Designing a nanobody against the N-terminal edge of TusA

The most distinctive residue of this site is the target's very first one, a methionine that leads into a short beta strand whose backbone is available for hydrogen bonding. The target is the tRNA 2-thiouridine(34) synthase TusA from Vibrio breoganii, and the binder is a 126-residue nanobody. All structures and outcomes here come from a structure prediction model, and real binding may differ.

Target sequence: MELLNVKTLLCPEPVMMVRKAVRKMKEGEQLKILATDPSTQRDLPAFCMHMDHTLVEQSANDGVFTFIIQKGNC

Starting nanobody: QVQLQESGGGLVQAGGSLRLSCAASGNIRSILVYGWYRQAPGKERELVASIYSDGGTEYADSVKGRFTISRDNAKNTVYLQMNSLKPEDTAVYYCAAVDDSTGYIDTYDPRDWAYWGQGTQVTVSS

Backbone model:
């Protein structure tokens, strides 16, 4: 699984980097994302909904937010 | 700096089991992923199993259902339990780690892994 570490980065950088990484992916491929900016808990689900990607997982532990996104049709 | 030390390799009959250990020391709080790679003679290193800081795991298709990666945070040790071993599993097995660098990491590319152990030989006889 491809990994994107955006811990310590602040809005809008985490979402911008996720968009850039997903653009390179093929349909059905998954990306694991590690973040610390609380805005990602709203912004990444919204990105998936807007772009028709699947938010496979979203969790939080000890200040680190984990997301798994599966690329859909764009 | 992170140091990784493998142990547990050896000679085993096909169908047998081995457990590899990787002891981690140094600045280990920054590690995002631990992994086991293997390299058979004349072949490129390949990722066998990985364990992420959140406890998630991934396996190569060739070892799914036979190998299990785990970690013991109290001992700072990562394990690879290898069951139902086959002669084609014969290789040098390396422990590796990815640090917390910001950005994109391809865990299937050995060049993206920051730290490596010295390797331990596993030989599976037919």
């Amino acid at each position: 699984m491809e990994l994107l570490n955006v811990k310590t980065l602040l809005c809008p950088e985490p979402v911008m980097m996720v968009r850039k990484a997903v653009r390179k992916m093929k349909e059905g491929e998954q990306l694991k994302i590690l973040a610390t900016d609380p805005s990602t808990q709203r912004d990444l689900p919204a990105f998936c909904m807007h772009m028709d990607h699947t938010l496979v997982e979203q969790s939080a532990n000890d200040g680190v937010f984990t997301f798994i996104i599966q690329k859909g049709n764009c | 700096q992170v140091q990784l030390q493998e142990s547990g390799g050896g000679l085993v009959q096909a169908g047998g089991s081995l457990r590899l250990s990787c002891a981690a020391s140094g600045n280990i709080r920054s590690i995002l992923v631990y992994g086991w790679y293997r390299q058979a003679p004349g072949k490129e290193r390949e990722l066998v199993a990985s364990i992420y800081s959140d406890g998630g795991t991934e396996y190569a298709d060739s070892v799914k259902g036979r190998f299990t990666i785990s970690r013991d945070n109290a001992k700072n040790t990562v394990y690879l339990q290898m069951n139902s071993l086959k002669p084609e599993d014969t290789a040098v097995y390396y422990c590796a780690a990815v640090d917390d660098s910001t950005g994109y990491i391809d865990t299937y590319d050995p060049r993206d892994w920051a730290y490596w152990g010295q390797g331990t030989q596993v030989t599976v006889s037919s």

Numbering is sequential along each chain, without an antibody scheme. At the start, the binder's CDR3 ran alongside the target's first strand, with Gly103 and Ile105 pairing with the backbone of target Asn5 and Leu3. CDR1 and CDR2 lay against neighbouring side chains, including target Lys32 and Leu34. Each variant was made from the running best and compared with it, and all changes were in the binder.

The first variant changed Tyr104 to Lys and Ile105 to Leu in CDR3, and the predicted effect was negative. Tyr104 had hydrogen-bonded to target Glu2 and packed against Glu2 and Ala21, while Ile105 lay on target Leu3. The model could not place the variant reliably. Lysine lacks the ring's broad surface and leucine favors strands less than isoleucine, so either could be responsible.

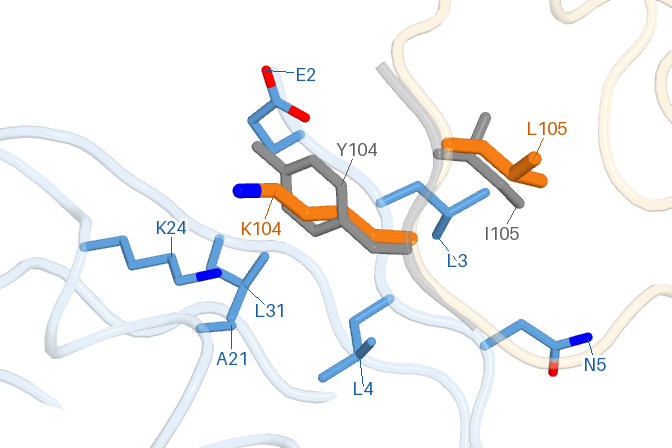
Tyr104 to Lys and Ile105 to Leu near Glu2, Leu3 and Ala21, with old side chains gray, new ones orange and target residues blue. The close-ups each come from a single predicted structure, whose polar contacts are dashed; some don't hold up in repeat predictions, and the text doesn't count them.

Changing Asp100 to Thr and Ser101 to Thr in CDR3 also had a negative predicted effect. Asp100 had only grazed target Asn5 and Lys7, and Ser101 had a backbone hydrogen bond to Asn5. No dependable complex emerged, and these light contacts do little to explain why.

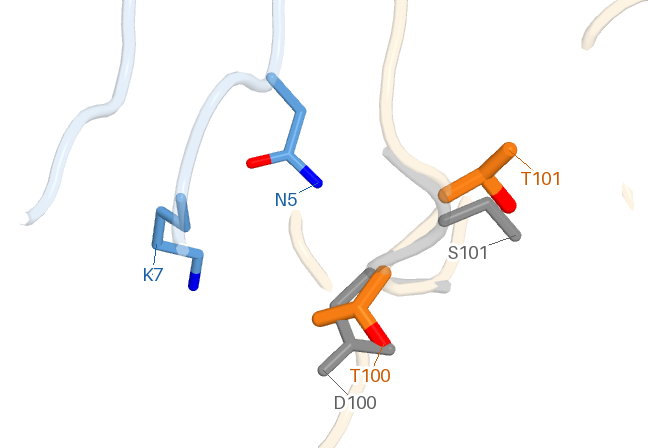
Asp100 to Thr and Ser101 to Thr beside target Asn5 and Lys7.

Next came Glu58 to Ile in CDR2, with Thr102 to Asn and Asp106 to Tyr in CDR3. The predicted effect was strongly negative, and the docking became uncertain. Thr102 had rested on target Leu9, and Asp106 sat near the like-charged target Glu2. Removing that repulsion might have helped, but isoleucine cannot make the hydrogen bond Glu58 had formed with the target's Met1 backbone.

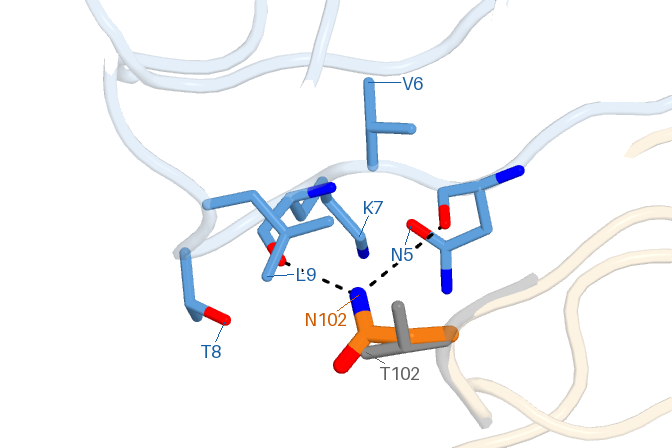
Thr102 to Asn near target residues Asn5 to Leu9.

Tyr52 to Trp and Asp54 to Phe in CDR2, together with Tyr104 to Gln, had a large negative predicted effect. Tyr52 had packed on target Leu3 and Lys32, and Asp54 formed a salt bridge with that lysine. The variant found no clear position on the target. Added bulk, the missing charge and the loss of the Tyr104 ring are all possible causes.

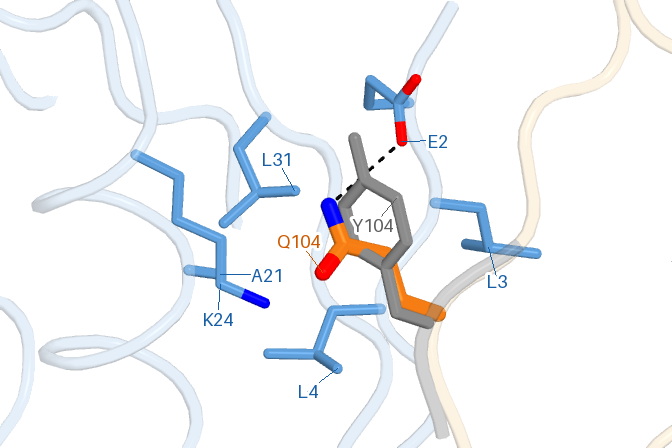
Tyr104 to Gln with target Glu2, Leu4 and Ala21.

For Asp100 to Trp with Tyr108 to Ser in CDR3, the predicted effect was negative. Tyr108 had hydrogen-bonded to the target's Met1 backbone, which a short serine might not reach, and tryptophan put a large neutral ring near target Lys7. The modelled complex was too uncertain to check either idea.

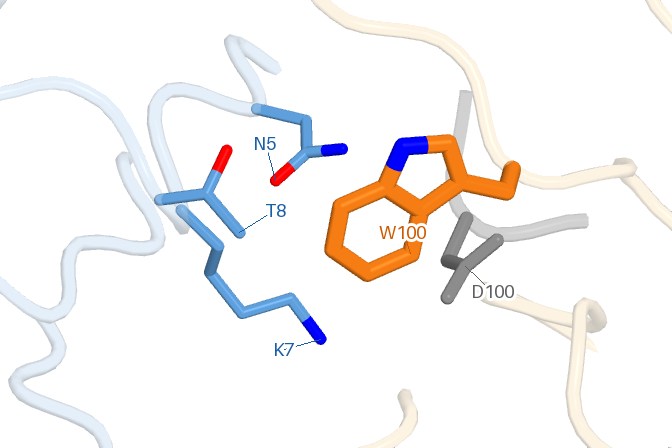
Asp100 to Trp near target Asn5, Lys7 and Thr8.

Combining Asp100 to His, Thr102 to Leu and Tyr108 to Phe gave a strongly negative predicted effect, again without a trustworthy arrangement. Leucine could in principle pack on target Leu9 as threonine had. However, phenylalanine lacks the hydroxyl available to Tyr108 for bonding to target Met1, and the acid near target Lys7 was gone too.

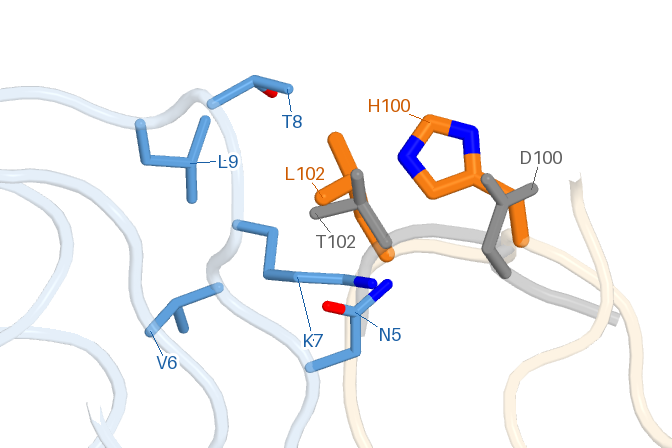
Thr102 to Leu and Asp100 to His near target Asn5, Lys7 and Leu9.

With Thr102 to Gln and Gly103 to Leu, the predicted effect was strongly positive, and this variant became the running best. Leu103 kept glycine's backbone pairing with target Asn5 and added packing against target Leu4 and Met17. Gln102 left target Leu9 and bonded to Asn5 through its backbone. Elsewhere, binder Thr107 gained backbone pairing with target Met1 and the repulsion at Asp106 disappeared, though binder Ser101 lost its bond and binder Leu32 left target Leu34. Replacing a flexible glycine may have steadied the strand, but the two changes were not separated.

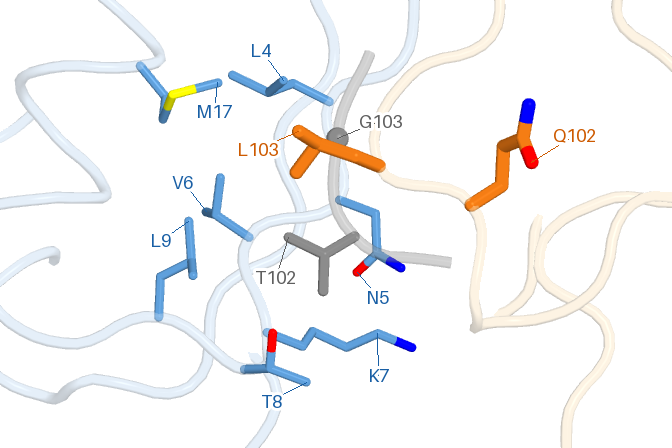
Gly103 to Leu and Thr102 to Gln with target Leu4, Asn5, Leu9 and Met17.

Thr107 to Ile, alone in CDR3, had a large negative predicted effect. Threonine had bonded to the target's Met1 backbone through both its main chain and its hydroxyl, and with isoleucine the model lost confidence in the complex. Both residues are beta-branched, so the missing hydroxyl or the extra bulk probably mattered.

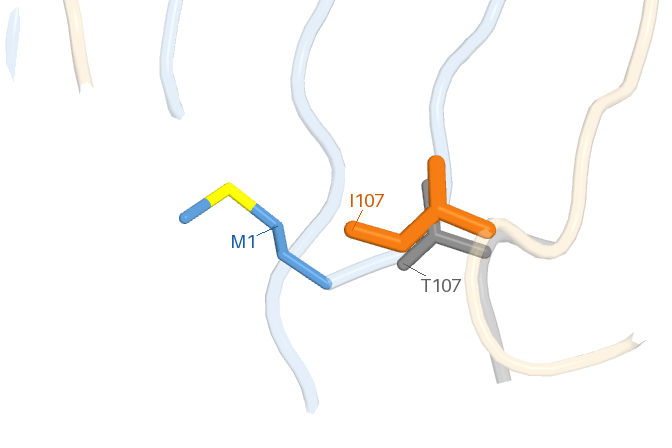
Thr107 to Ile beside target Met1.

The pair Tyr52 to Gln and Glu58 to Lys produced a sharply negative predicted effect, with no convincing placement. Glutamine put a polar group where tyrosine had covered target Leu3. Lysine reversed the charge of a residue bonded to target Met1, possibly an unwelcome swap so near the target's amino terminus and Lys32.

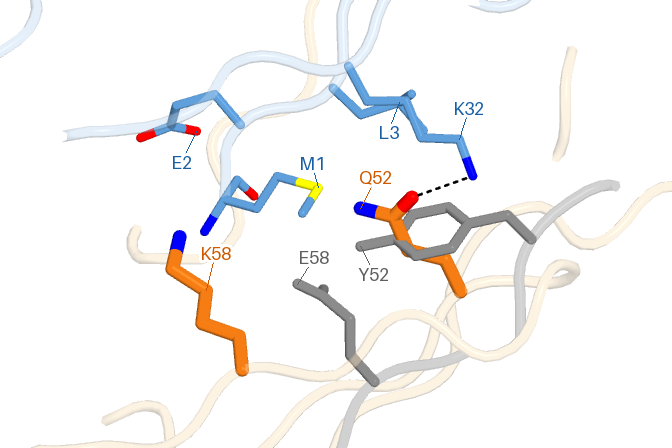
Tyr52 to Gln and Glu58 to Lys near target Met1, Leu3 and Lys32.

When Glu58 to Val, Asp100 to Leu and Ile105 to Phe were combined, the predicted effect was strongly negative and the docking unresolved. In the running best, Asp100 now hydrogen-bonded to target Asn5 and formed a salt bridge with target Lys7. Hydrophobic side chains could replace neither that bridge nor the Glu58 bond to target Met1, and phenylalanine may have crowded target Leu3.

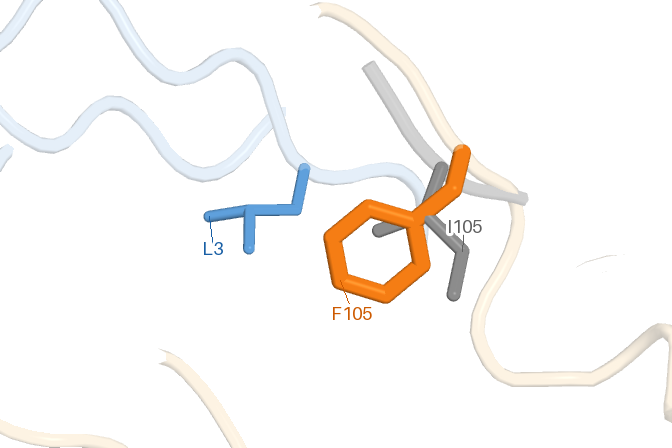
Ile105 to Phe against target Leu3.

Changing Leu32 to Met in CDR1, Asp54 to Gly and Leu103 to Ile had a negative predicted effect. Met32 still touched target Asn5 but no longer Leu3. Gly54 made a backbone bond to target Asn61, giving up aspartate's bridge to Lys32, packing on Leu34 and hydrogen bond to Thr66. Ile103 kept its strand pairing but lost target Leu4 and Met17. Binder Glu58 took over the Lys32 bridge, while Asp106 again approached target Glu2. The losses apparently outweighed the gains.

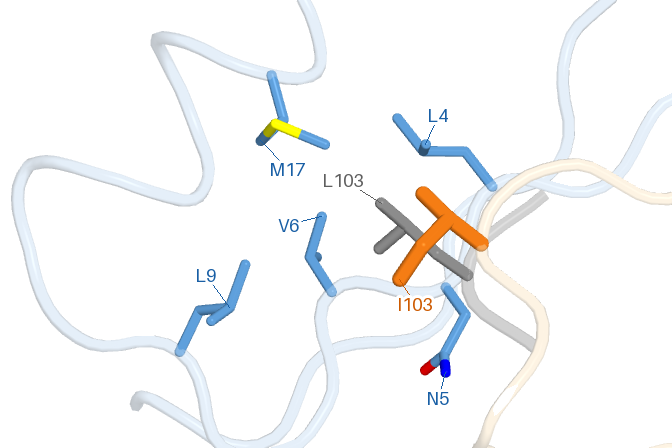
Leu103 to Ile near target Leu4, Asn5 and Met17.

A strongly negative predicted effect followed from Leu32 to Phe, Asp100 to Glu and Thr107 to Met, which could not be docked with any certainty. Glutamate kept the charge facing target Lys7 at a longer reach, and phenylalanine added bulk over target Leu3 and Asn5. Methionine removed the hydroxyl bonded to target Met1, which might suffice as an explanation given the result with Ile107.

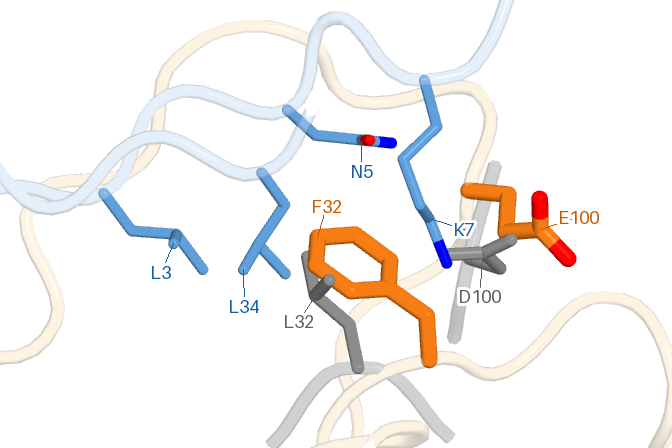
Leu32 to Phe and Asp100 to Glu near target Leu3, Asn5 and Lys7.

Gln102 to Val had a positive predicted effect on its own and was carried forward. Both residues bonded to target Asn5 through the backbone, so valine may have helped by favoring an extended loop shape. Binder Tyr108 gained packing on target Met1, and binder Asp54 was no longer close to the like-charged target Glu57. Leu103 lost touch with target Met17, suggesting that contact was dispensable.

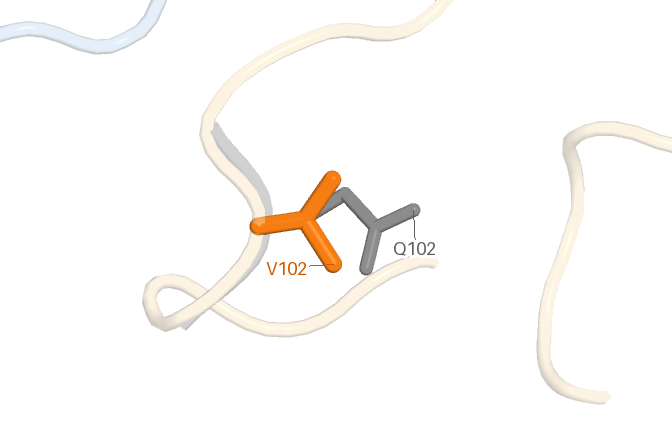
Gln102 to Val, with no target residue near enough to be drawn.

For Ser53 to Gln in CDR2 with Asp100 to Ser, the predicted effect was large and negative. Position 53 only brushed target Lys7 and Leu34 with either side chain. Ser100 kept the backbone bond to target Asn5 but lost the salt bridge to Lys7, a likely contributor. Binder Asp54 also lost its contacts with target Leu34 and Thr66.

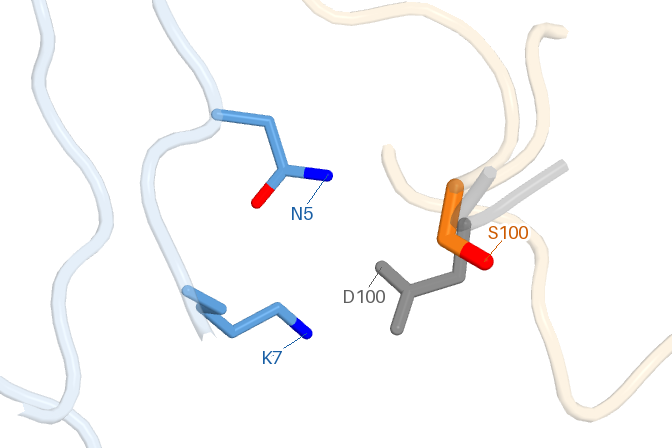
Asp100 to Ser beside target Asn5 and Lys7.

Together, Tyr52 to Val, Ile105 to Val and Asp106 to Arg had a positive predicted effect and gave a new running best. Val52 stayed on target Leu3 but left Lys32, and Val105 kept its backbone pairing with Leu3 without the packing. Binder Val33 now packed on Leu3, perhaps using the space freed. Arg106 hardly reached target Glu2, so a salt bridge does not explain the gain, but binder Tyr108 now packed on Glu2 and hydrogen-bonded to it. No single change can be credited.

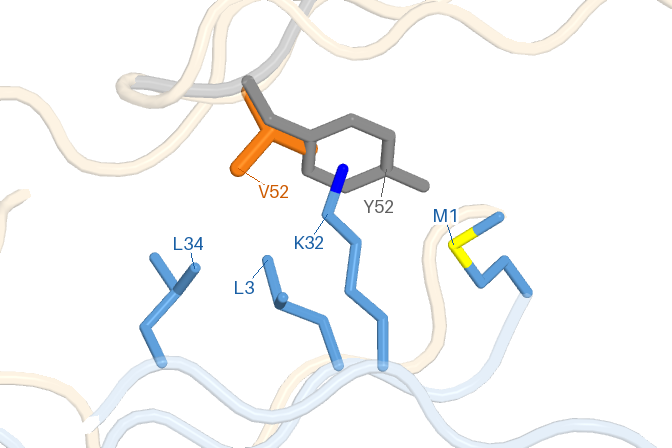
Tyr52 to Val with target Met1, Leu3, Lys32 and Leu34.

Ser53 to Lys with Tyr108 to Lys came out with a negative predicted effect. Lys53 made no lasting contact with the target. Lys108 merely skimmed target Met1, losing tyrosine's packing there and its contacts with Glu2. A complementary charge apparently could not stand in for the ring and hydroxyl.

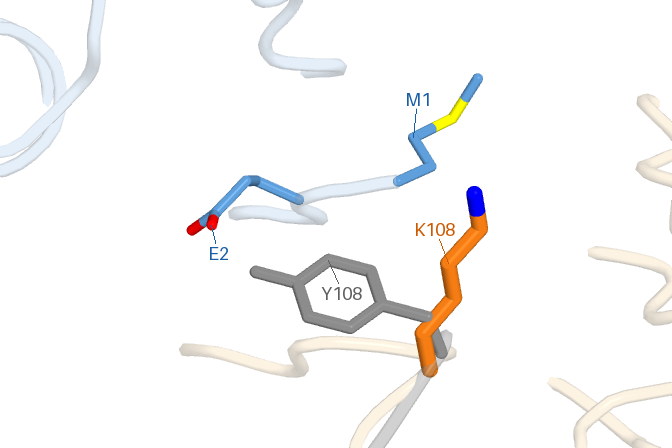
Tyr108 to Lys near target Met1 and Glu2.

The best design overall differed from the start by Tyr52 to Val, Thr102 to Val, Gly103 to Leu, Ile105 to Val and Asp106 to Arg. Its predicted improvement was large, and its interface was modelled with confidence.

Final nanobody: QVQLQESGGGLVQAGGSLRLSCAASGNIRSILVYGWYRQAPGKERELVASIVSDGGTEYADSVKGRFTISRDNAKNTVYLQMNSLKPEDTAVYYCAAVDDSVLYVRTYDPRDWAYWGQGTQVTVSS

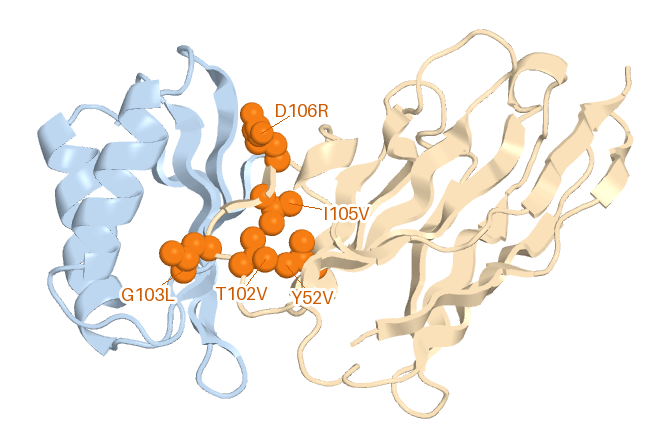
The final complex, with the target pale blue, the binder pale orange and side chains that differ from the start as orange spheres.

For this target, the predictions favor a CDR3 that pairs with the first strand, with binder positions 103, 105 and 107 bonding to the backbone of target Asn5, Leu3 and Met1. They favor valine at 102 and threonine at 107, the only side chain choices tested singly. The rest is inferred from combined changes: leucine at 103, compact aliphatic residues at 32, 33, 52 and 105 around target Leu3, and tyrosines at 104 and 108 to pack and hydrogen-bond against target Glu2. Acids are favored around that core, with Asp54 facing target Lys32, Asp100 facing target Lys7 and Glu58 at target Met1, whereas position 106 did not need one. The predictions argue against removing those three acids, exchanging the two tyrosines for lysine, crowding target Leu3 with large rings, or putting a bulkier hydrophobic residue in place of Thr107.